A glutamate stands out at this binding site, a negative charge on strands that also carry leucine, phenylalanine, tyrosines and threonines. The target is a bacterial protein containing an intradiol ring-cleavage dioxygenase domain, and the binder is a nanobody. All structures and binding effects here come from computation rather than measurement.

Target: MGPFYKPGAPYRHSVGTGYLLFGTVKSAEDCSPIPAATVELWMTGPEGRYGDEWWATLFSAKNGTYYFTSHAPTEFGSRRPHIHIRVTAEGFKPMVTQHYPVKDAGEGQFDLILIPLAVLD

Starting nanobody: QVQLQESGGGLVQPGGSLRLSCAASGSIDNLIAMGWYRQDPGKGRELVALIFEDGGKFYAGSVKGRFTISRDNAKNTVYLEMSSLKPEDTAVYYCNAHRFGGSSGNRRFWGQGTQVTVSS

Co-folded model of the target and the binder:
């Protein structure tokens, strides 16, 4: 069982250097950008352990853009390097997903697609 | 479409400096980032520096501290100030723009490239 989400991560765009993750937060309905979405990211550190140093909270910009910087992704044991992402925005269903960096890449572009809340009976 | 016009490349001695410029025109309302990639012969393009709409900047580790990216919003122009140049900085430098693409995903646009050569 993988690590669990922790609320209250510090507001920041970076937990390290070596890898750039960026993209846009957008609506599944019409692909419009979602500003002011809360993006929470967590990952293992360079030594393969989770900890408060490797967690961040950031917000999407007016044009829906987010960006996050971390240490270069490396393989440790049998676990593939990955970044956990939780995204919330008013009027949208919360989403949790994972980004898997391409081996040896210095960047990854990863769009975050949110589903609008439906009115239920 | 987005058109990108680079200038400022050339031949320089080790330790020297150059300033690259990239002017953007066309459908530029929804640009999310602009920046510079470089390419050695036989290799793919690698990220050098990016500047995002909010002014956030990213530098590759190999150039951090030596290169500075900046933007003049009035001219829709991005600059790369390169100092303390080394022979390993020799490459074709491409301006790149990322534009929000909606349902098609974000789109990338490239300039024609400008050669930077660092040699004695």
């Amino acid at each position: 069982m993988g690590p669990f989400y922790k609320p209250g991560a510090p507001y920041r765009h970076s937990v390290g250097t070596g890898y750039l993750l960026f993209g846009t937060v957008k609506s599944a309905e019409d692909c419009s950008p979602i500003p002011a979405a809360t993006v929470e990211l967590w990952m293992t550190g360079p030594e393969g352990r989770y900890g408060d140093e490797w967690w961040a909270t950031l917000f999407s910009a007016k044009n829906g853009t987010y960006y996050f910087t971390s240490h270069a992704p490396t393989e440790f044991g049998s676990r593939r390097p990955h970044i956990h992402i939780r995204v919330t925005a008013e009027g949208f269903k919360p989403m949790v997903t994972q980004h898997y960096p391409v081996k040896d890449a210095g960047e990854g572009q990863f769009d975050l697609i949110l589903i609008p809340l439906a009115v239920l009976d | 479409q987005v058109q990108l016009q680079e200038s400022g490349g050339g031949l320089v001695q080790p330790g020297g400096s150059l300033r690259l410029s990239c002017a953007a025109s066309g459908s530029i309302d929804n640009l999310i980032a602009m920046g510079w990639y470089r390419q050695d012969p036989g290799k793919g393009r690698e990220l050098v520096a990016l500047i995002f709409e909010d002014g956030g900047k990213f530098y590759a580790g190999s150039v951090k501290g030596r290169f500075t990216i900046s933007r003049d919003n009035a001219k829709n122009t991005v600059y790369l100030e390169m100092s303390s140049l080394k022979p390993e900085d020799t490459a074709v430098y491409y301006c790149n723009a990322h534009r929000f693409g909606g349902s098609s995903g974000n789109r990338r646009f490239w300039g024609q490239g400008t050669q930077v050569t660092v040699s004695s």

Numbering runs sequentially along each chain, without an antibody scheme. Every edit is to the nanobody, in or beside its binding loops, CDR1 to CDR3. The glutamate is target Glu107, which the nanobody initially meets with framework Tyr37 and Leu47 and with CDR3 Arg108.

## Design 1

Might you tell me if glycine 105 to alanine and arginine 108 to lysine make this a weaker binder?

Prediction: Yes, a weaker one, so the starting design stays. In CDR3, Arg108 forms a salt bridge with target Glu107, whereas lysine only grazes target Gln109 despite keeping the charge. Ala105 loses glycine's faint touch on target Lys26. Two other CDR3 contacts also disappear, so the loop may be sitting differently.

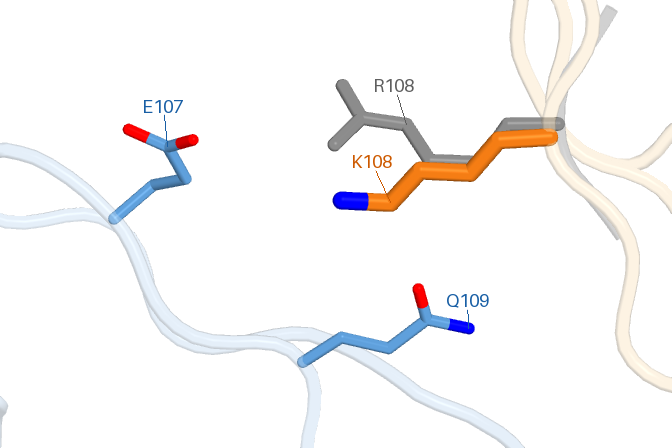
Arginine 108 to lysine beside target Glu107 and Gln109, with the old side chain gray, the new one orange and target residues blue. Here and below, any dashes link polar atoms that lie close in one sampled model; the description keeps to bonds found in a majority of the models.

## Design 2

Can you tell me whether aspartate 54 to tryptophan, glycine 102 to tyrosine and arginine 108 to histidine improve or worsen binding?

Prediction: They worsen it greatly. Asp54 in CDR2 hydrogen-bonds to target Tyr67, and the Gly102 backbone to target Lys26. Large rings might disturb either bond, but the variant has no reliable placement to show which edit matters.

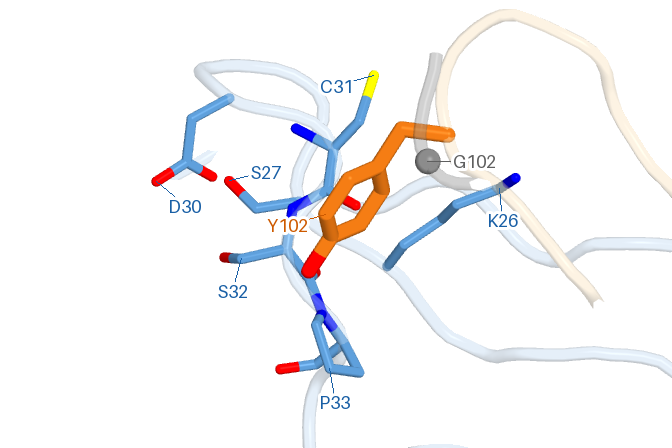
Glycine 102 to tyrosine, overlaid on the earlier pose near target Lys26 and Pro33.

## Design 3

How does a variant with isoleucine 32 to proline, phenylalanine 58 to asparagine, histidine 98 to arginine and arginine 108 to lysine compare in affinity with the best design so far?

Prediction: It falls far short, and its position is uncertain. Ile32 in CDR1 rests on target Thr65, His98 in CDR3 on target Phe22, and Phe58 in CDR2 on target Tyr19, Leu20 and Thr69. A small, polar asparagine probably cannot replace that broad ring, though any of the edits could contribute.

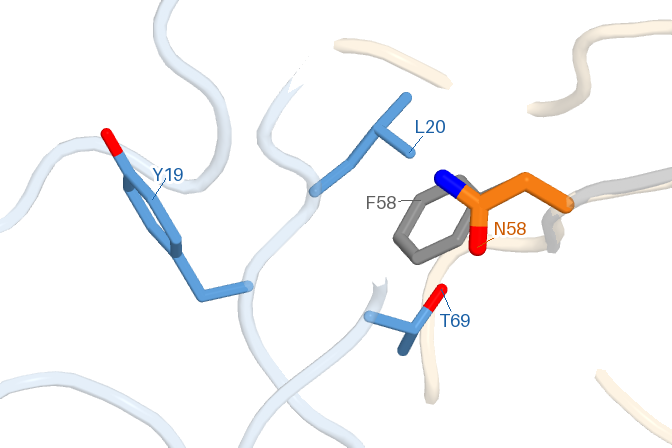
Phenylalanine 58 to asparagine, overlaid on the earlier pose near target Tyr19, Leu20 and Thr69.

## Design 4

Would leucine 50 to glutamine, glycine 102 to aspartate and arginine 108 to lysine hurt how this binder sticks?

Prediction: Yes, badly. Leu50 in CDR2 only brushes target Leu20 and Glu107. Glutamine brings polarity near that greasy leucine, and aspartate limits the loop's flexibility at 102. With no dependable model of the complex, these explanations remain guesses.

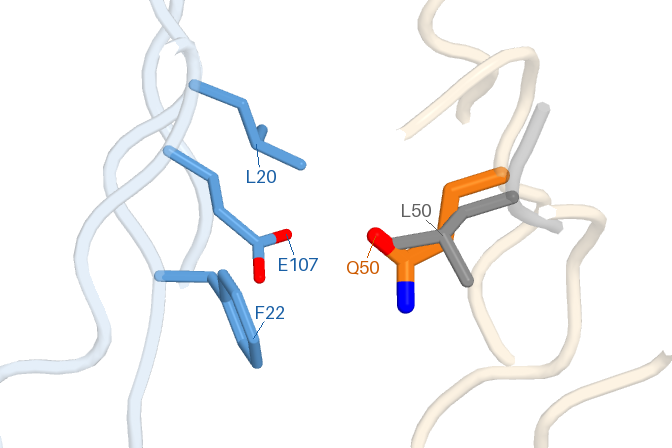
Leucine 50 to glutamine near target Leu20, Phe22 and Glu107.

## Design 5

How do phenylalanine 52 to tryptophan and serine 103 to valine affect the thermodynamic favourability of binding?

Prediction: It goes down. Phe52 in CDR2 lies against target Leu20, Phe22, Thr65 and Tyr67, and tryptophan keeps all but Thr65. Val103 merely skims the target loop where serine packed against Cys31. The nanobody shifts, perhaps to accommodate the larger ring, and its Phe100 leaves target Thr24 and Lys26 for Asn63.

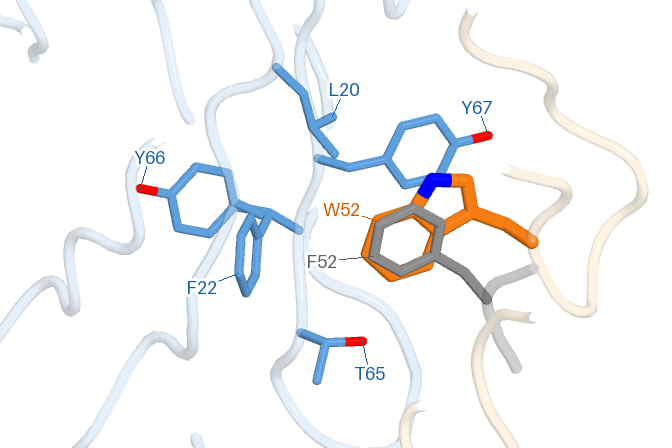
Phenylalanine 52 to tryptophan among target Leu20, Phe22, Thr65 and Tyr67.

## Design 6

Do glutamate 53 to threonine, asparagine 106 to serine and arginine 108 to leucine reduce binding?

Prediction: Yes, sharply, leaving no trustworthy pose. Glu53 in CDR2 hardly meets target Asn63, but Asn106 hydrogen-bonds to target Asp111. Serine has less reach, and leucine cannot form the salt bridge at 108, so CDR3 may lose two polar links with nothing to compensate.

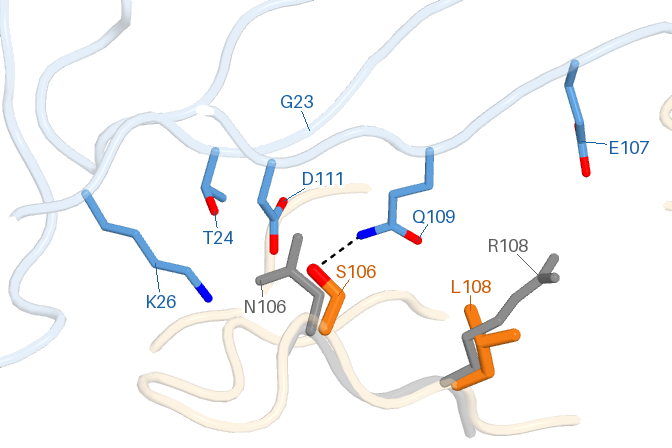
Asparagine 106 to serine and arginine 108 to leucine near target Glu107, Gln109 and Asp111.

## Design 7

I was wondering whether glutamate 53 to arginine, phenylalanine 100 to threonine, serine 103 to aspartate and glycine 105 to glutamate make a weaker binder.

Prediction: Yes, a much weaker one, with no settled position. Phe100 in CDR3 covers target Thr24, Lys26 and Pro33, a span threonine is unlikely to match. The two new acids may also be repelled by target Asp30 or Asp111.

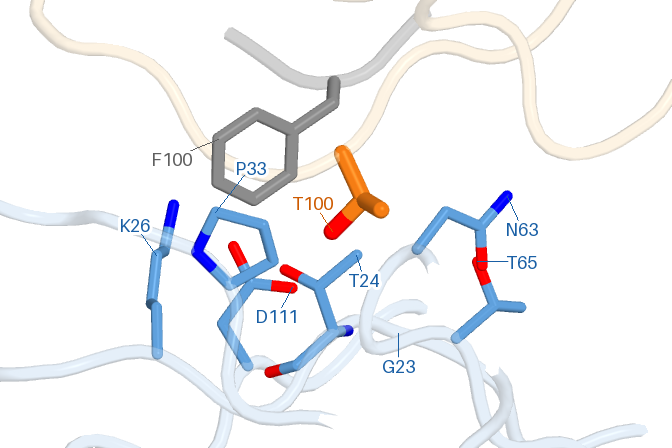
Phenylalanine 100 to threonine, overlaid on the earlier pose near target Thr24, Lys26 and Pro33.

## Design 8

Do isoleucine 32 to valine, phenylalanine 58 to arginine and phenylalanine 100 to methionine improve or worsen binding?

Prediction: They worsen it severely, and the variant cannot be placed with confidence. Valine shortens the side chain facing target Thr65, while two flat rings give way to flexible chains, one of them charged. Lost packing is a plausible cause.

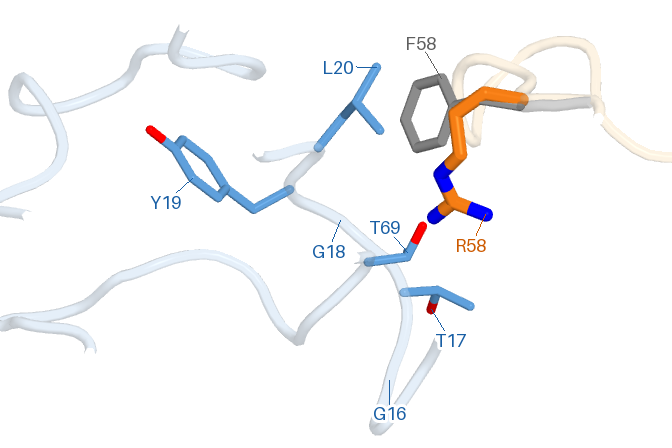
Phenylalanine 58 to arginine, overlaid on the earlier pose near target Tyr19, Leu20 and Thr69.

## Design 9

When you have a moment, how does serine 104 to valine, with asparagine 106 to isoleucine and arginine 108 to asparagine, compare in affinity with the best design so far?

Prediction: It outperforms it, and all three edits carry forward. Ile106 trades the hydrogen bond to target Asp111 for packing against target Phe22, Gly23 and Thr65. Neither Val104 nor Asn108 makes a lasting contact, so the Arg108 salt bridge is dispensable here.

The nanobody also shifts. Its Phe58 gains target Gly18, its Tyr59 backbone bonds to target Thr17, and its Phe100 exchanges target Lys26 for Thr65. Its Phe52 leaves target Phe22, and its Ser103 leaves target Cys31. The new hydrophobic packing may outweigh these losses, though no edit is tested alone.

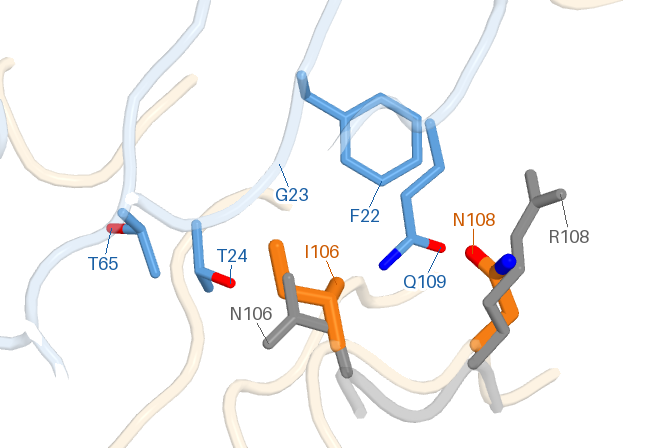
Asparagine 106 to isoleucine and arginine 108 to asparagine near target Phe22, Gly23 and Thr65, with the old binder overlaid on the new pose.

## Design 10

Would phenylalanine 52 to arginine, aspartate 54 to tryptophan, glycine 56 to lysine and tyrosine 59 to phenylalanine hurt binding?

Prediction: Yes, a great deal, and no credible pose emerges. Phe52, Asp54 and, faintly, Gly56 all meet target Tyr67, so added bulk and charge could disrupt this CDR2 patch. Tyr59 bonds through its backbone, which phenylalanine could in principle still do.

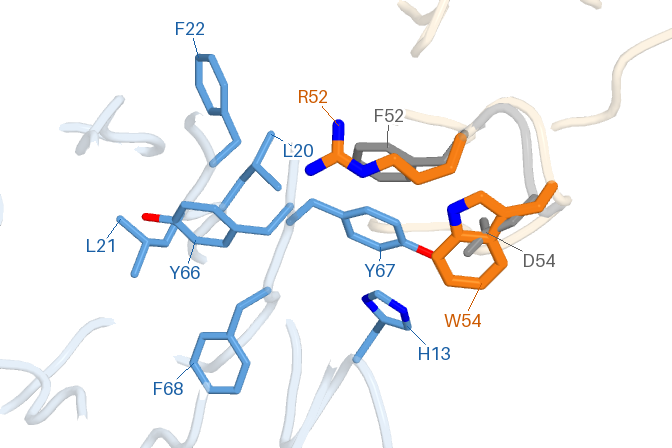
Phenylalanine 52 to arginine and aspartate 54 to tryptophan, overlaid on the earlier pose near target Leu20 and Tyr67.

## Design 11

How is the favourability of binding affected by glycine 102 to leucine and serine 103 to tyrosine?

Prediction: It goes up, and both edits are kept. Neither original CDR3 residue holds a steady contact in the current pose. Leu102 now reaches target Pro33, whose nonpolar ring suits it, while Tyr103 finds no regular partner. That packing is the visible gain, but an indirect contribution from tyrosine remains possible.

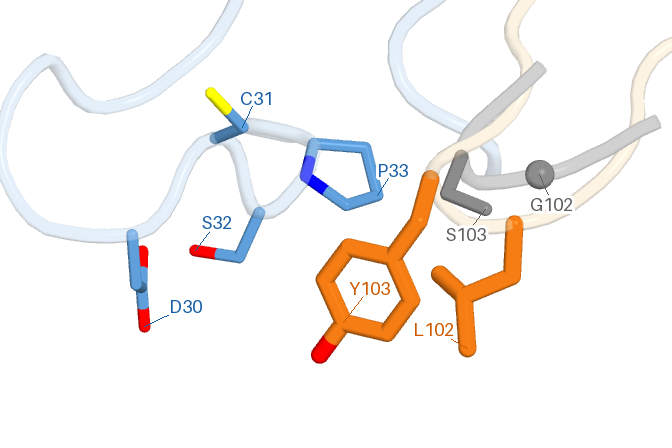
Glycine 102 to leucine and serine 103 to tyrosine beside the target loop from Asp30 to Pro33.

## Design 12

Do phenylalanine 52 to arginine, glycine 56 to leucine and phenylalanine 58 to isoleucine reduce binding?

Prediction: Yes, drastically, with the pose left unresolved. Both CDR2 rings press on target Leu20, and Phe58 also covers target Gly18, Tyr19 and Thr69. Isoleucine is hydrophobic but lacks a flat face, arginine adds charge, and leucine may crowd target Tyr67. Their effects cannot be separated.

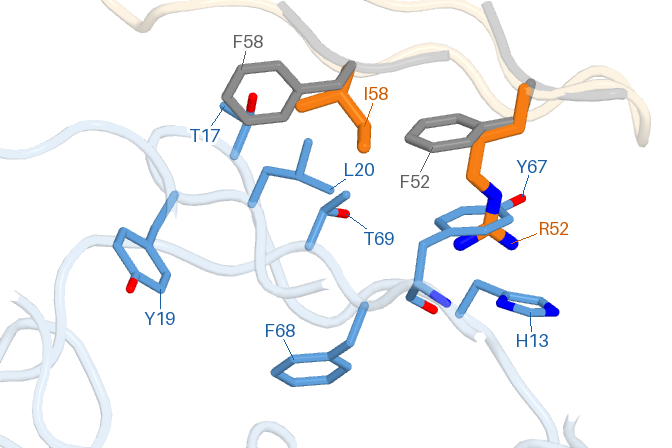
Phenylalanine 58 to isoleucine and phenylalanine 52 to arginine, overlaid on the earlier pose near target Leu20, Tyr67 and Thr69.

## Design 13

Might you tell me if leucine 31 to isoleucine, glutamate 53 to asparagine, lysine 57 to leucine and histidine 98 to lysine make a weaker binder?

Prediction: Not weaker; stronger, in fact, and all four edits carry forward. Lys98 keeps histidine's packing against target Phe22 and adds a salt bridge to target Glu107. Its hydrocarbon stem suits the ring, and its charged tip suits the acid. The other three positions have no steady target contact before or after, making lysine the likeliest contributor, though it is not isolated.

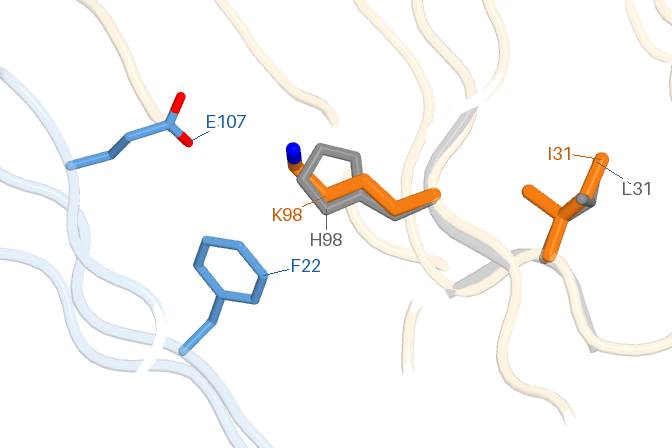
Histidine 98 to lysine and leucine 31 to isoleucine, shown with target Phe22 and Glu107.

## Design 14

Can you tell me whether isoleucine 32 to glutamine, lysine 98 to valine and isoleucine 106 to tyrosine improve or worsen binding?

Prediction: They worsen it greatly, and no placement is convincing. Valine cannot pair with target Glu107, glutamine makes the side chain facing target Thr65 polar, and tyrosine may be too large for isoleucine's place against target Phe22 and Gly23.

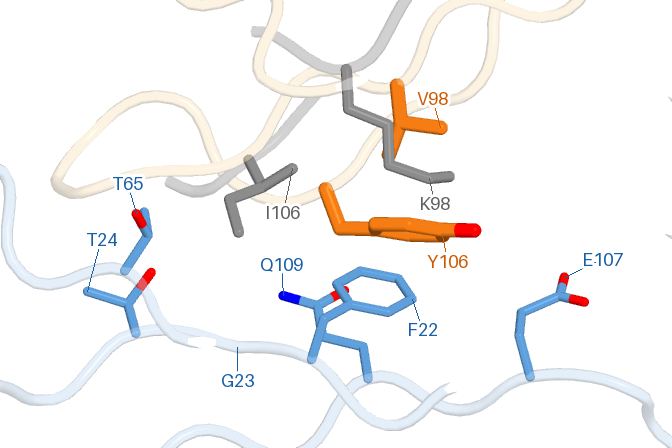
Isoleucine 106 to tyrosine and lysine 98 to valine near target Phe22, Thr65 and Glu107.

## Design 15

How does a variant with isoleucine 32 to aspartate, leucine 50 to phenylalanine and aspartate 54 to glutamate compare in affinity with the best design so far?

Prediction: It falls well short. Asp32 only grazes target Asn63 and Thr65, where isoleucine packed, and Phe50 loses a light touch on target Leu20. Glu54 gives up the hydrogen bond to target Tyr67 and just brushes target Ala61, suggesting that length matters here. The nanobody shifts, moving its Phe100 off target Pro33 and Asn63 and breaking its Tyr59 backbone bond.

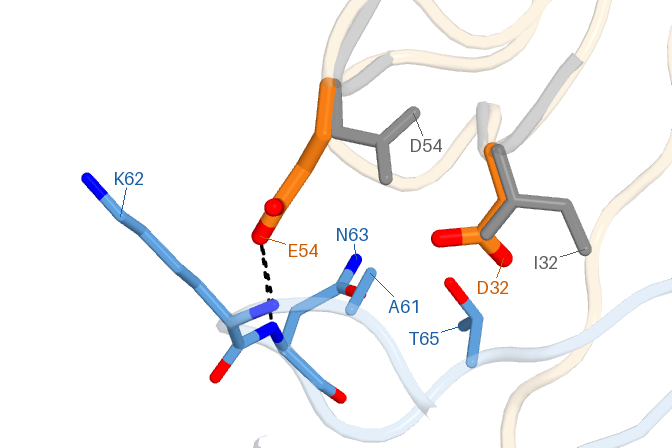
Aspartate 54 to glutamate and isoleucine 32 to aspartate near target Ala61, Asn63 and Thr65, with the old binder overlaid on the new pose.

## Design 16

Would asparagine 53 to glutamate, leucine 57 to isoleucine, phenylalanine 58 to tyrosine and isoleucine 106 to asparagine hurt binding?

Prediction: Yes, they would. Tyr58 keeps target Gly18 and Thr69 but loses Tyr19 and Leu20. Asn106 hydrogen-bonds to target Thr24, apparently a poor exchange for isoleucine's packing. Positions 53 and 57 contribute little direct contact, while nanobody Leu47 and Tyr59 lose their holds on target Glu107 and Thr17.

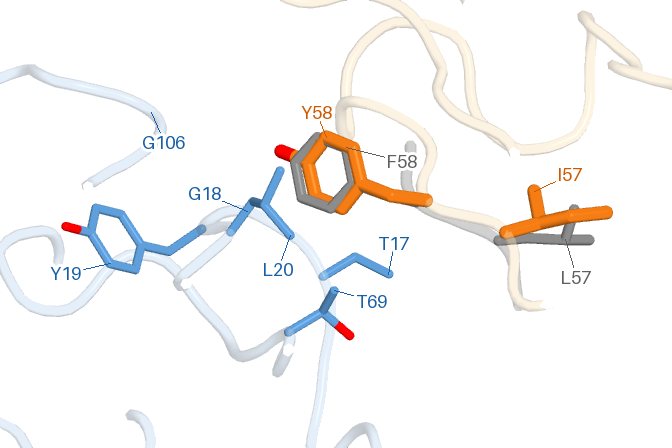
Phenylalanine 58 to tyrosine and leucine 57 to isoleucine near target Gly18, Tyr19, Leu20 and Thr69.

## Design 17

How do aspartate 54 to asparagine and phenylalanine 100 to tryptophan affect the favourability of binding?

Prediction: It goes down. Asn54 preserves the hydrogen bond and packing with target Tyr67. Trp100 keeps target Pro33, Asn63 and Thr65, and even adds a hydrogen bond to the Asn63 backbone. The contacts do not explain the decline.

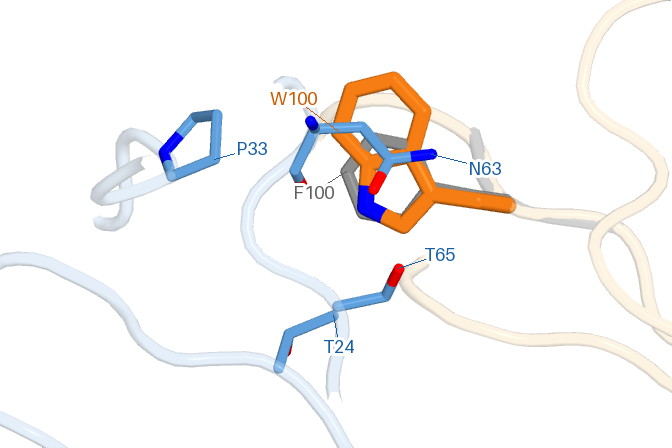
Phenylalanine 100 to tryptophan among target Thr24, Pro33, Asn63 and Thr65.

## What this target wants

Design 13, which includes the edits of designs 9 and 11, is the best overall. It is predicted to bind far better than the starting nanobody, with a confidently modelled interface.

Final nanobody: QVQLQESGGGLVQPGGSLRLSCAASGSIDNIIAMGWYRQDPGKGRELVALIFNDGGLFYAGSVKGRFTISRDNAKNTVYLEMSSLKPEDTAVYYCNAKRFGLYVGIRNFWGQGTQVTVSS

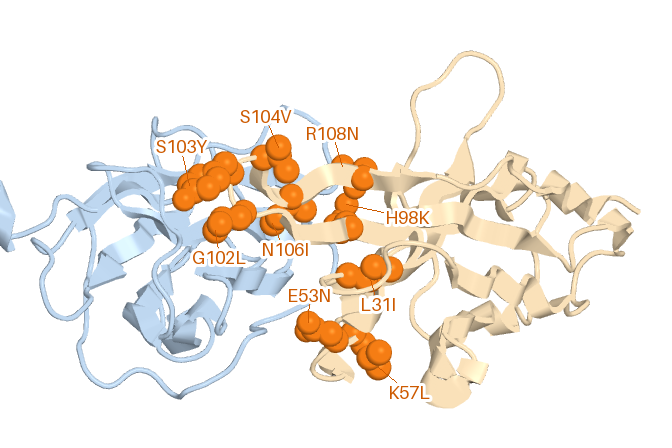
The final complex, with the target pale blue, the nanobody pale orange and side chains that differ from the start as orange spheres.

The predictions favor hydrophobic coverage of the target's strands. In CDR2, that means phenylalanine at 52 against target Leu20 and Tyr67, and at 58 across target Gly18, Tyr19, Leu20 and Thr69. In CDR3, they favor Phe100 and Leu102 on target Pro33, and Ile106 on target Phe22, Gly23 and Thr65. CDR1 adds Ile32 against that same threonine.

The favored polar contacts are specific. Nanobody Lys98 and Tyr37 engage target Glu107, with Leu47 packed alongside. The short Asp54 bonds to target Tyr67, and the Tyr59 backbone to target Thr17.

The predictions discourage replacing the three phenylalanines, even with larger rings, lengthening Asp54, or putting polar side chains at 32 and 106. An extra hydrogen bond does not guarantee a gain. Because every design combines edits, these preferences are inferences from groups of changes.